# Side-chain swaps in a nanobody against a sea urchin helical protein

The site studied here posed a problem of mixed chemistry. Its helices presented aliphatic and aromatic side chains close to acidic and basic ones, so a binder had to cover a greasy surface while accommodating the charges around it. The target was the Required for excision 1-B domain-containing protein from Euechinoidea, possibly a single domain of it, and the binder was a 126-residue nanobody. All structures and binding effects came from computation, not from experiment.

Target sequence: MKDEGPQTMLHEFYSLQEERVKVYKLLDEGHKAYLNTSPDYDFEAYRQVVHDRTEDFKRISQRIISIEAAFREEYQKVAVADCLKKIQEAEQDKLEKTAAFQLTKQKLQDEPGCDEFKREVSDLKNGLAQVMEKITDAMEDMKYETEGL

Starting nanobody: QVQLVESGGGSVQAGGSLRLSCAASGNIVRFIGMGWFRQAPGKEREGVAALDQLFRGTYYADSVKGRFTVSLDNAKNTVYLQMNSLKPEDTALYYCAATYSLGIDDFLSPSQYSYWGQGTQVTVSA

Backbone model:
């Protein structure tokens, strides 16, 4: 019985997190390419990147929510489910800050002397670092809570 | 955590004008989508006007196009809805809404928005 439900879902979760990292890379690369089209921004190419990556994030998130529910309801592993919930909340915050960061970087590129946009970019960079630390901490908690599965 | 507060509602006769304001506690430069929604008694909440800050678009319900204008003032951290040529059917509770979400498919859909104000009443007399 090597294909156990909890261990299989745990492996799937880590695979989904690895995929999420790749999706963020593609989003960042698409945004950098888009900014390089200034001043005649290629909105349509970037819109396609945003669409495709958003569908990826939605699929990943929906599956992890299902995995959380299974750990909470089927396997009665509430501590594991709580870790998964904490990770999903921090990942949602990360995605929102990433979107704001990309938007604000474009505004700063259009108005390079704007101190408000400079501060906002800096604040979002710091906020992203903080949320990434929260994710790292929650992933370590997850590892601890899943020892012996 | 994000607070949105509408103001500028009131009573006006048909053909009149009003300007609604939405003040945000968070920095509005961060929102991907911002917009105005309304709900008349016995009806569902519907999109009126919205801004797409990411792709620099504006969207209007067919019923208000040419009469209403949505705009943003970064310095005042405020979103406006200029309503001209008001009609009795514009009578509703008007809400400001905002979202950080990428990949918005329909800027006039209430389901796309995460943050909502309490609303301001607009009443248009015949």
């Amino acid at each position: 019985m090597k294909d156990e439900g909890p261990q299989t879902m745990l492996h799937e979760f880590y695979s989904l997190q690895e995929e999420r990292v790749k999706v963020y890379k593609l989003l960042d690369e698409g945004h950098k390419a888009y900014l390089n089209t200034s001043p005649d921004y290629d909105f349509e190419a970037y819109r396609q990147v945003v669409h495709d990556r958003t569908e990826d994030f939605k699929r990943i998130s929906q599956r992890i929510i299902s995995i959380e529910a299974a750990f909470r309801e089927e396997y009665q592993k509430v501590a594991v489910a709580d870790c998964l919930k904490k990770i999903q909340e921090a990942e949602q915050d990360k995605l929102e800050k990433t979107a704001a960061f990309q938007l604000t970087k474009q505004k700063l590129q259009d108005e390079p002397g704007c101190d408000e946009f400079k501060r906002e970019v800096s604040d979002l960079k710091n906020g992203l670092a903080q949320v990434m630390e929260k994710i790292t901490d929650a992933m370590e908690d997850m590892k601890y809570e899943t020892e012996g599965l | 955590q994000v607070q949105l507060v509408e103001s500028g509602g009131g009573s006006v006769q048909a053909g009149g004008s009003l300007r609604l304001s939405c003040a945000a506690s968070g920095n509005i430069v961060r929102f991907i989508g911002m917009g105005w929604f309304r709900q008349a008694p016995g009806k569902e909440r519907e999109g009126v006007a919205a801004l797409d800050q990411l792709f620099r678009g504006t969207y209007y319900a067919d019923s208000v196009k040419g009469r209403f204008t949505v705009s943003l003032d970064n310095a005042k951290n405020t979103v406006y809805l200029q309503m001209n040529s008001l009609k009795p059917e514009d009578t509703a509770l008007y809400y400001c809404a905002a979202t950080y979400s990428l990949g918005i498919d329909d800027f006039l859909s209430p389901s796309q928005y995460s943050y909502w104000g309490q609303g301001t009443q607009v009443t248009v007399s015949a």

Residues were numbered sequentially along each chain, not by an antibody scheme. Each round made one swap in the best design so far, called the reference, and compared the two.

## Round 1: L102I

Leu102, in the binder's CDR3, packed against the target's Val50 and Ala99. On the matter of L102I, predicted binding suffered, and the reference stood. Isoleucine reached both partners, but the binder's Ile32 lost its packing on target Leu103. Branching next to the backbone may have made an equally greasy side chain harder to seat.

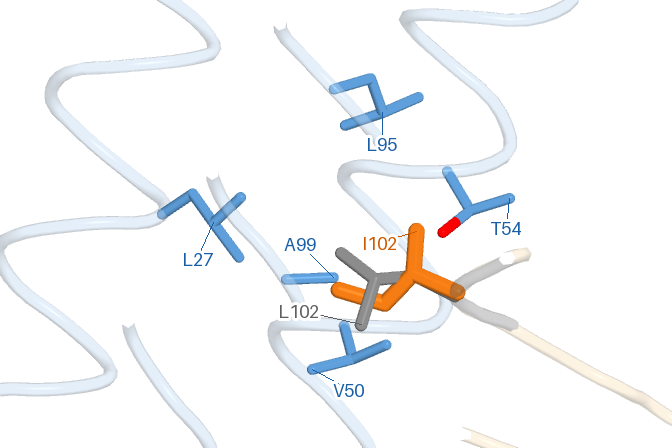
L102I with target Leu27, Val50, Thr54, Leu95 and Ala99, showing the old side chain in gray, the new one in orange and target residues in blue. Dashes in these pictures mark polar contacts in a single prediction; some don't hold up in repeat predictions, and the text doesn't count them.

## Round 2: F55Y

Phe55 of CDR2 lay against the target's Phe43, Tyr46, Arg47 and Val50. Introduced into this binder, F55Y was a neutral change for predicted binding and was not retained. Tyrosine kept these contacts except Val50, while binder Arg30 stopped packing on target Glu120. The ring probably did the useful work, with the hydroxyl adding little.

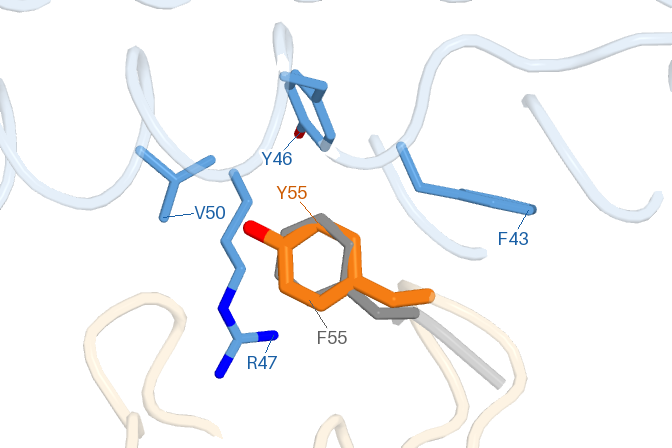
F55Y with target Phe43, Tyr46, Arg47 and Val50.

## Round 3: D52E

Asp52 of CDR2 only grazed the target's Arg47. The D52E variant was judged severely detrimental to modelled binding and was discarded. Glutamate made no stable contact with the target, and two binder residues lost packing, Arg30 on Glu120 and Ile32 on Leu103. Since the charge was unchanged, the shorter aspartate may have been helping to hold the loops in shape.

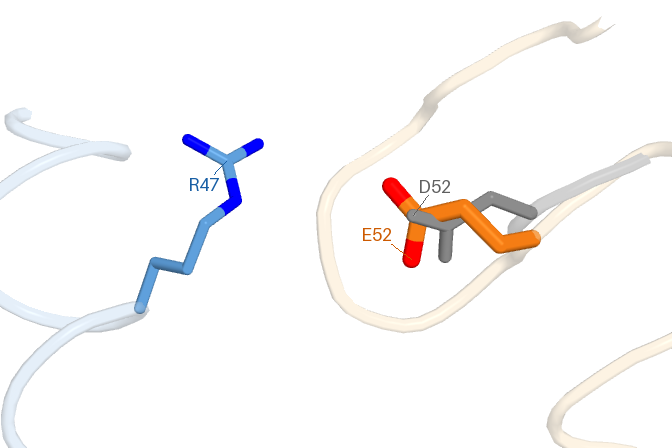
D52E beside target Arg47.

## Round 4: G103N

The binder's Gly103, in CDR3, brushed the target's Val50 and Thr54. With G103N, computed binding declined, so the glycine stayed. Asparagine packed on Thr54, yet this added contact brought no net benefit. The loop may have needed glycine's backbone freedom, or lacked room for a polar side chain so near the helix.

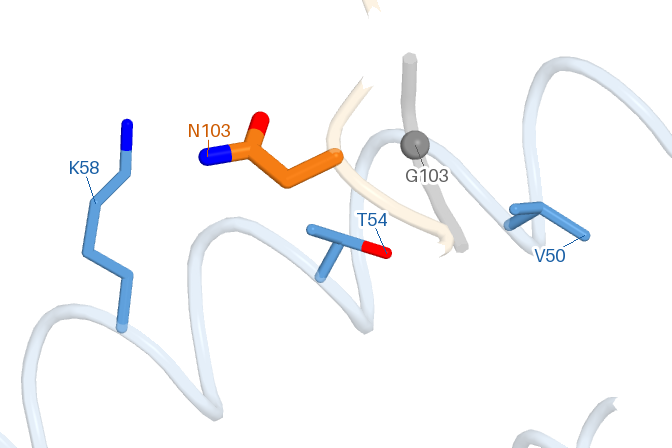
G103N with target Val50, Thr54 and Lys58.

## Round 5: G103S

The same glycine, with its light touch on target Val50 and Thr54, was next exchanged for serine. G103S was a setback for predicted binding and was dropped. Serine kept only a marginal contact with Thr54. That even a small side chain fared worse strengthened the inference that this position favored glycine itself.

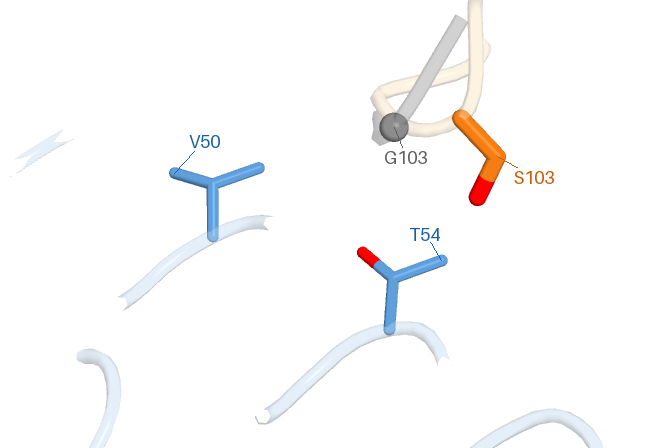
G103S with target Val50 and Thr54.

## Round 6: F31V

Phe31 of CDR1 made only glancing contact with the target's Leu103. The verdict on F31V was that it was inconsequential for modelled binding, and the reference was unchanged. Valine was just as peripheral, although binder Asn27 and Tyr100 lost their packing on target Glu120 and Glu96, respectively. The ring apparently contributed little to the interface.

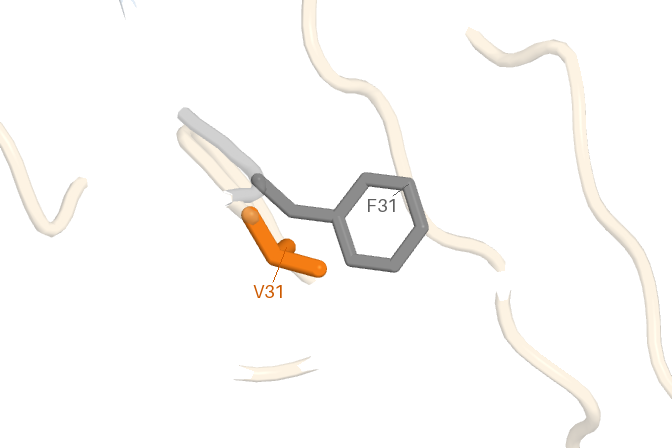
F31V, with no target residue near enough to be drawn.

## Round 7: L54T

Leu54 of CDR2 rested on the target's Tyr46 and Leu103. As for L54T, predicted binding was essentially unaffected, and leucine was kept. Threonine merely skimmed target Tyr34, Phe43, Tyr46, Leu103 and Gln106. Firm hydrophobic packing at this position therefore seemed dispensable, at least when the replacement was small.

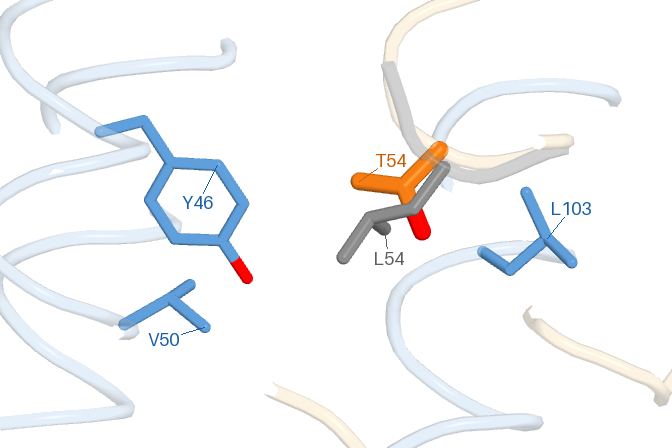
L54T with target Tyr46, Val50 and Leu103.

## Round 8: G57K

Gly57 of CDR2 had no lasting contact with the target. Placed in this binder, G57K improved predicted binding, and the variant became the reference. The lysine sat close to the target's Arg47, a pairing of like charges that would ordinarily be unfavorable. The contacts thus did not explain the gain, although an effect on loop conformation was possible.

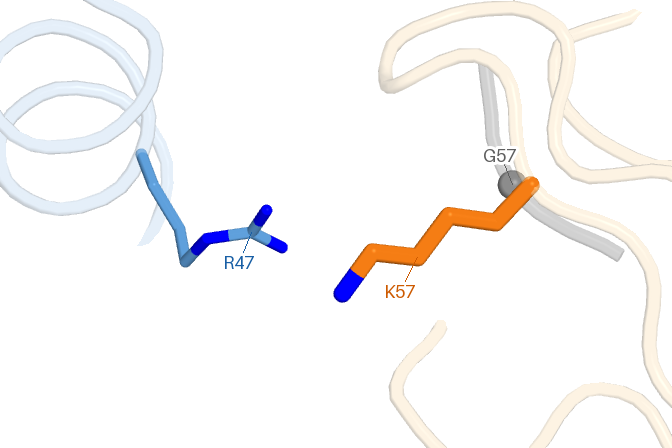
G57K beside target Arg47.

## Round 9: L102H

In the new reference, binder Leu102 packed on the target's Leu27, Val50 and Ala99. L102H was rated highly detrimental to computed binding and was rejected. The variant could not be placed on the target with confidence, so no contacts could be assigned. A rigid, polar imidazole was plausibly a poor match for these aliphatic side chains.

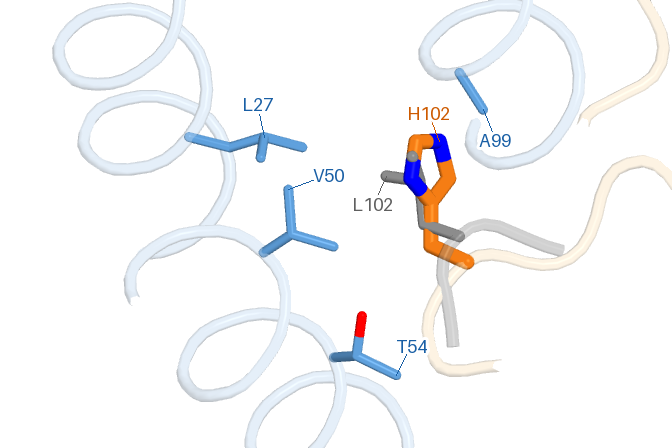
L102H laid onto the earlier design's pose, with target Leu27, Val50, Thr54 and Ala99.

## Round 10: L54F

Binder Leu54 still bridged the target's Tyr46 and Leu103. In the case of L54F, modelled binding weakened, and the swap was set aside. Phenylalanine kept both partners and added target Gln102, but binder Leu102 lost contact with target Leu27. The larger ring may have crowded the site and displaced CDR3.

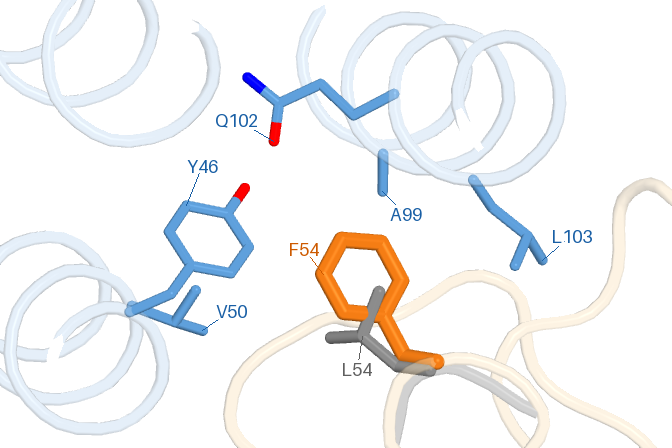
L54F with target Tyr46, Val50, Ala99, Gln102 and Leu103.

## Round 11: L102M

This round returned to binder Leu102 and its contacts with target Leu27, Val50 and Ala99. L102M proved an improvement for predicted binding and joined G57K in the reference. Methionine held the same partners, while in CDR2 Leu54 gained packing on target Val50 and Arg56 on target Phe43. A flexible, unbranched, nonpolar chain probably fitted this patch better than leucine, isoleucine or histidine, letting the neighboring loop settle.

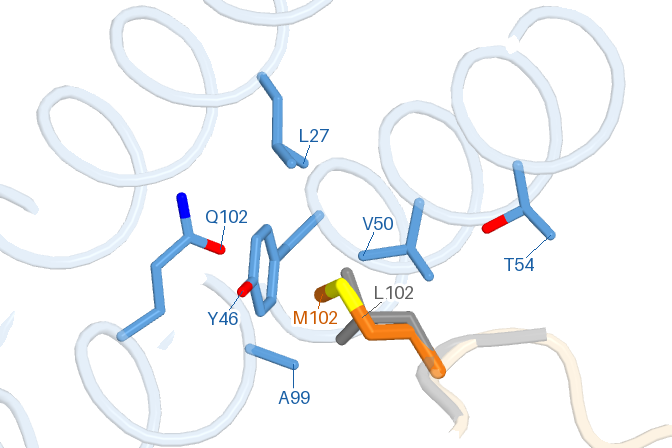
L102M with target Leu27, Tyr46, Val50, Thr54, Ala99 and Gln102.

## Round 12: R30Y

Arg30 of CDR1 formed a salt bridge with the target's Glu120 and packed on its Ala100 and Leu124. The R30Y variant was assessed as strongly detrimental to modelled binding and went no further. Tyrosine packed on all three residues and hydrogen-bonded to Glu120, but the salt bridge was gone and binder Val29 no longer packed on that glutamate. Either the missing charge or the stiff, bulky ring could have been responsible, and this swap alone could not separate them.

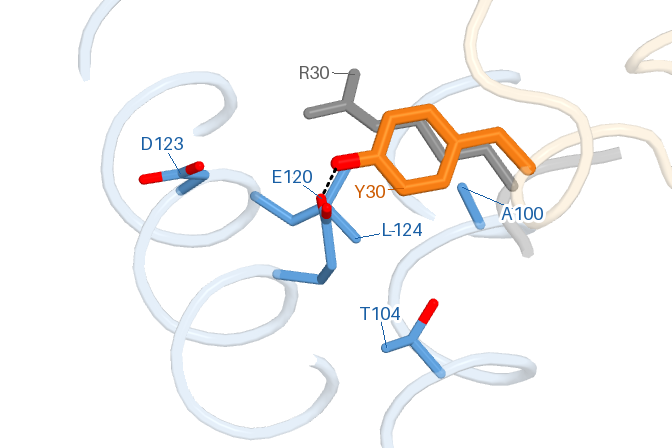
R30Y with target Ala100, Thr104, Glu120, Asp123 and Leu124.

## Round 13: L54Y

Binder Leu54 now touched the target's Tyr46, Val50 and Leu103. With L54Y, predicted binding suffered badly, and the reference was retained. Tyrosine hydrogen-bonded to target Tyr46 and Gln102 and packed on Tyr46, Val50 and Ala99, but gave up Leu103. With threonine tolerated and both aromatics penalized, excess bulk was the likeliest cause, and the new hydrogen bonds did not offset it.

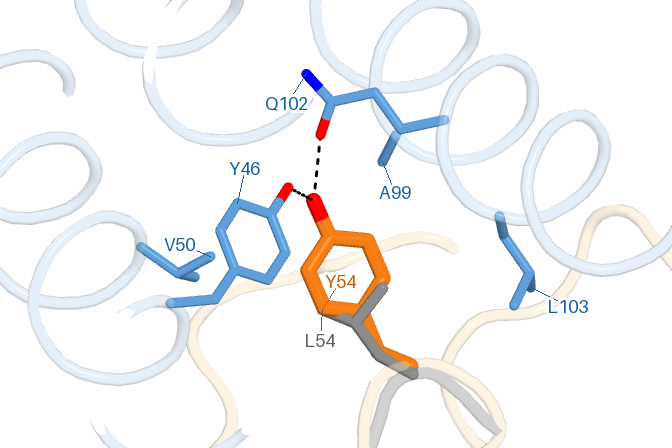
L54Y with target Tyr46, Val50, Ala99, Gln102 and Leu103.

## Round 14: K57P

The binder's Lys57 remained near the like-charged Arg47 of the target. Brought into the reference, K57P set back computed binding, so lysine stayed. Proline made no persistent target contact, and the adjacent binder Arg56 lost its packing on target Phe43. Removing the apparent repulsion thus gave no net gain, perhaps because proline constrained CDR2 unfavorably.

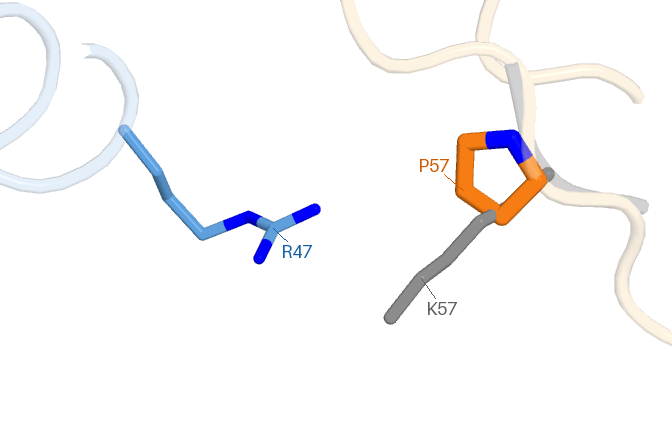
K57P beside target Arg47.

## Round 15: Y100L

Tyr100 of CDR3 leaned on the target's Glu96. Y100L was found inconsequential for predicted binding and was not carried forward. Leucine also packed on Glu96, and contacts were gained between binder Phe55 and target Phe43 and between binder Met102 and target Thr54. The position appeared to need neither the ring nor the hydroxyl.

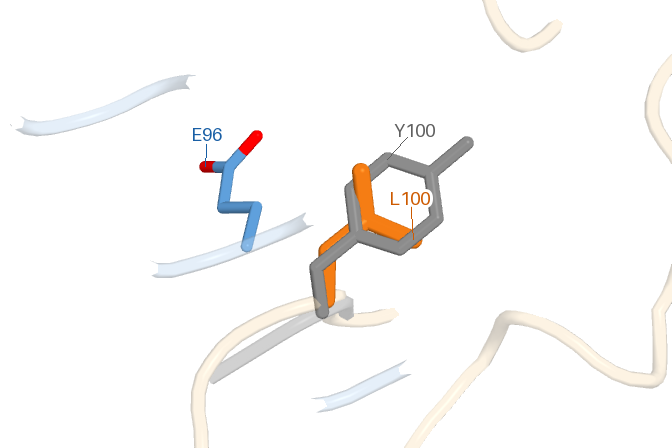
Y100L beside target Glu96.

## Round 16: R30T

Binder Arg30 still held its salt bridge to target Glu120 and its packing on Ala100 and Leu124. On the matter of R30T, predicted binding improved, and the variant became the reference. Threonine packed only on Glu120, and binder Val29 lost its packing there. However, binder Asn27 gained a hydrogen bond to target Glu116, and binder Tyr100 reached target Ala100. The salt bridge was evidently dispensable, which pointed to bulk as tyrosine's fault in round 12. A compact residue may have let the surrounding loops fit better.

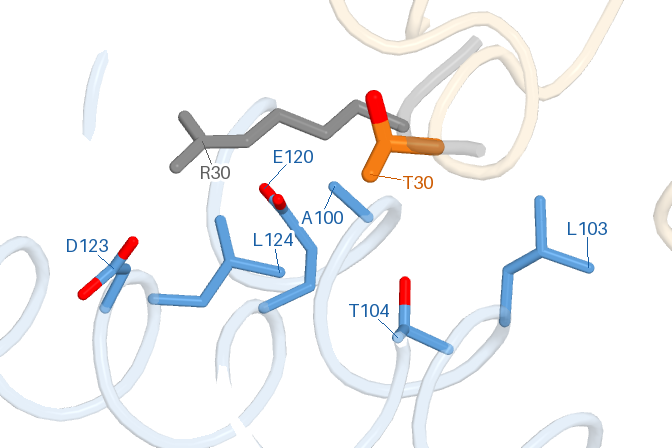
R30T with target Ala100, Leu103, Thr104, Glu120, Asp123 and Leu124.

## Round 17: F55L

Binder Phe55 spanned the target's Phe43, Tyr46, Arg47 and Val50. F55L was a major setback for modelled binding and was not adopted. Leucine retained only Arg47, and binder Leu54 came away from target Leu103. Given that tyrosine had been tolerated, this surface seemed to require a broad aromatic face, not hydrophobicity alone.

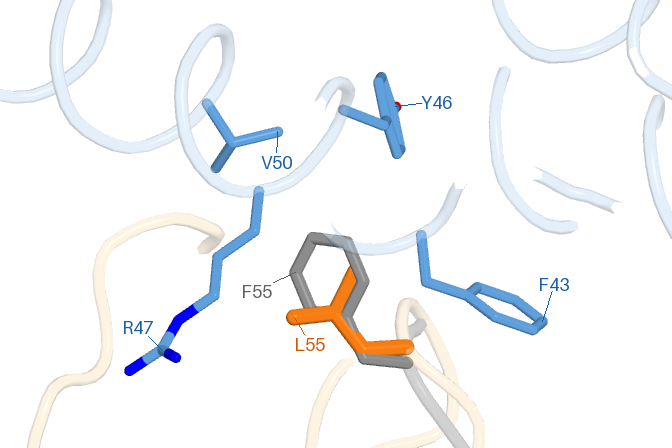
F55L with target Phe43, Tyr46, Arg47 and Val50.

## The final design and what the target favored

The best design, from round 16, carried R30T, G57K and L102M. Its predicted binding was far better than that of the starting nanobody, and its interface was modelled with confidence.

Final nanobody: QVQLVESGGGSVQAGGSLRLSCAASGNIVTFIGMGWFRQAPGKEREGVAALDQLFRKTYYADSVKGRFTVSLDNAKNTVYLQMNSLKPEDTALYYCAATYSMGIDDFLSPSQYSYWGQGTQVTVSA

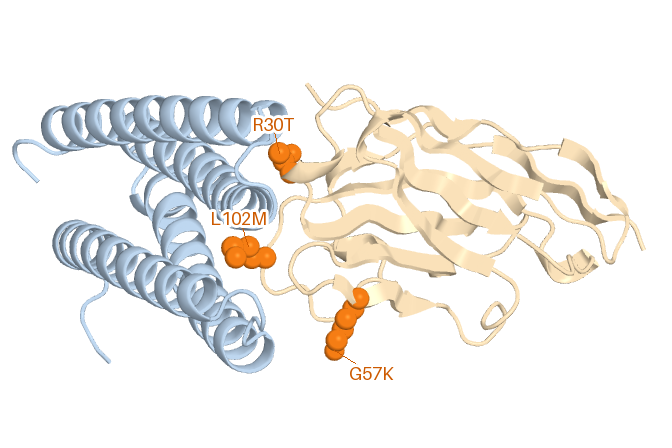
The whole final complex, with the target in pale blue, the binder in pale orange and the side chains that differ from the start as orange spheres.

The predictions favored an interface built on two nonpolar anchors. Binder position 55 needed an aromatic ring over the target's Phe43, Tyr46, Arg47 and Val50, and position 102 did best with flexible methionine against target Leu27, Val50 and Ala99. Binder Ile32 and Leu54 added packing on target Leu103. Polar contacts ran from binder Asn27 to Glu116 and Glu120, from Gln53 and the Val29 backbone to Lys107, and from Arg56 to Asp110, although these binder residues were never swapped.

Elsewhere in the binder, the predictions preferred compact threonine at 30, aspartate at 52, glycine at 103 and, for unclear reasons, lysine at 57, while positions 31 and 100 tolerated the smaller residues tried. They argued against aromatic rings at 30 and 54, leucine at 55, proline at 57, and isoleucine or histidine at 102. Overall, modelled binding appeared to depend more on the size and shape of a side chain than on its gaining a hydrogen bond or keeping a salt bridge.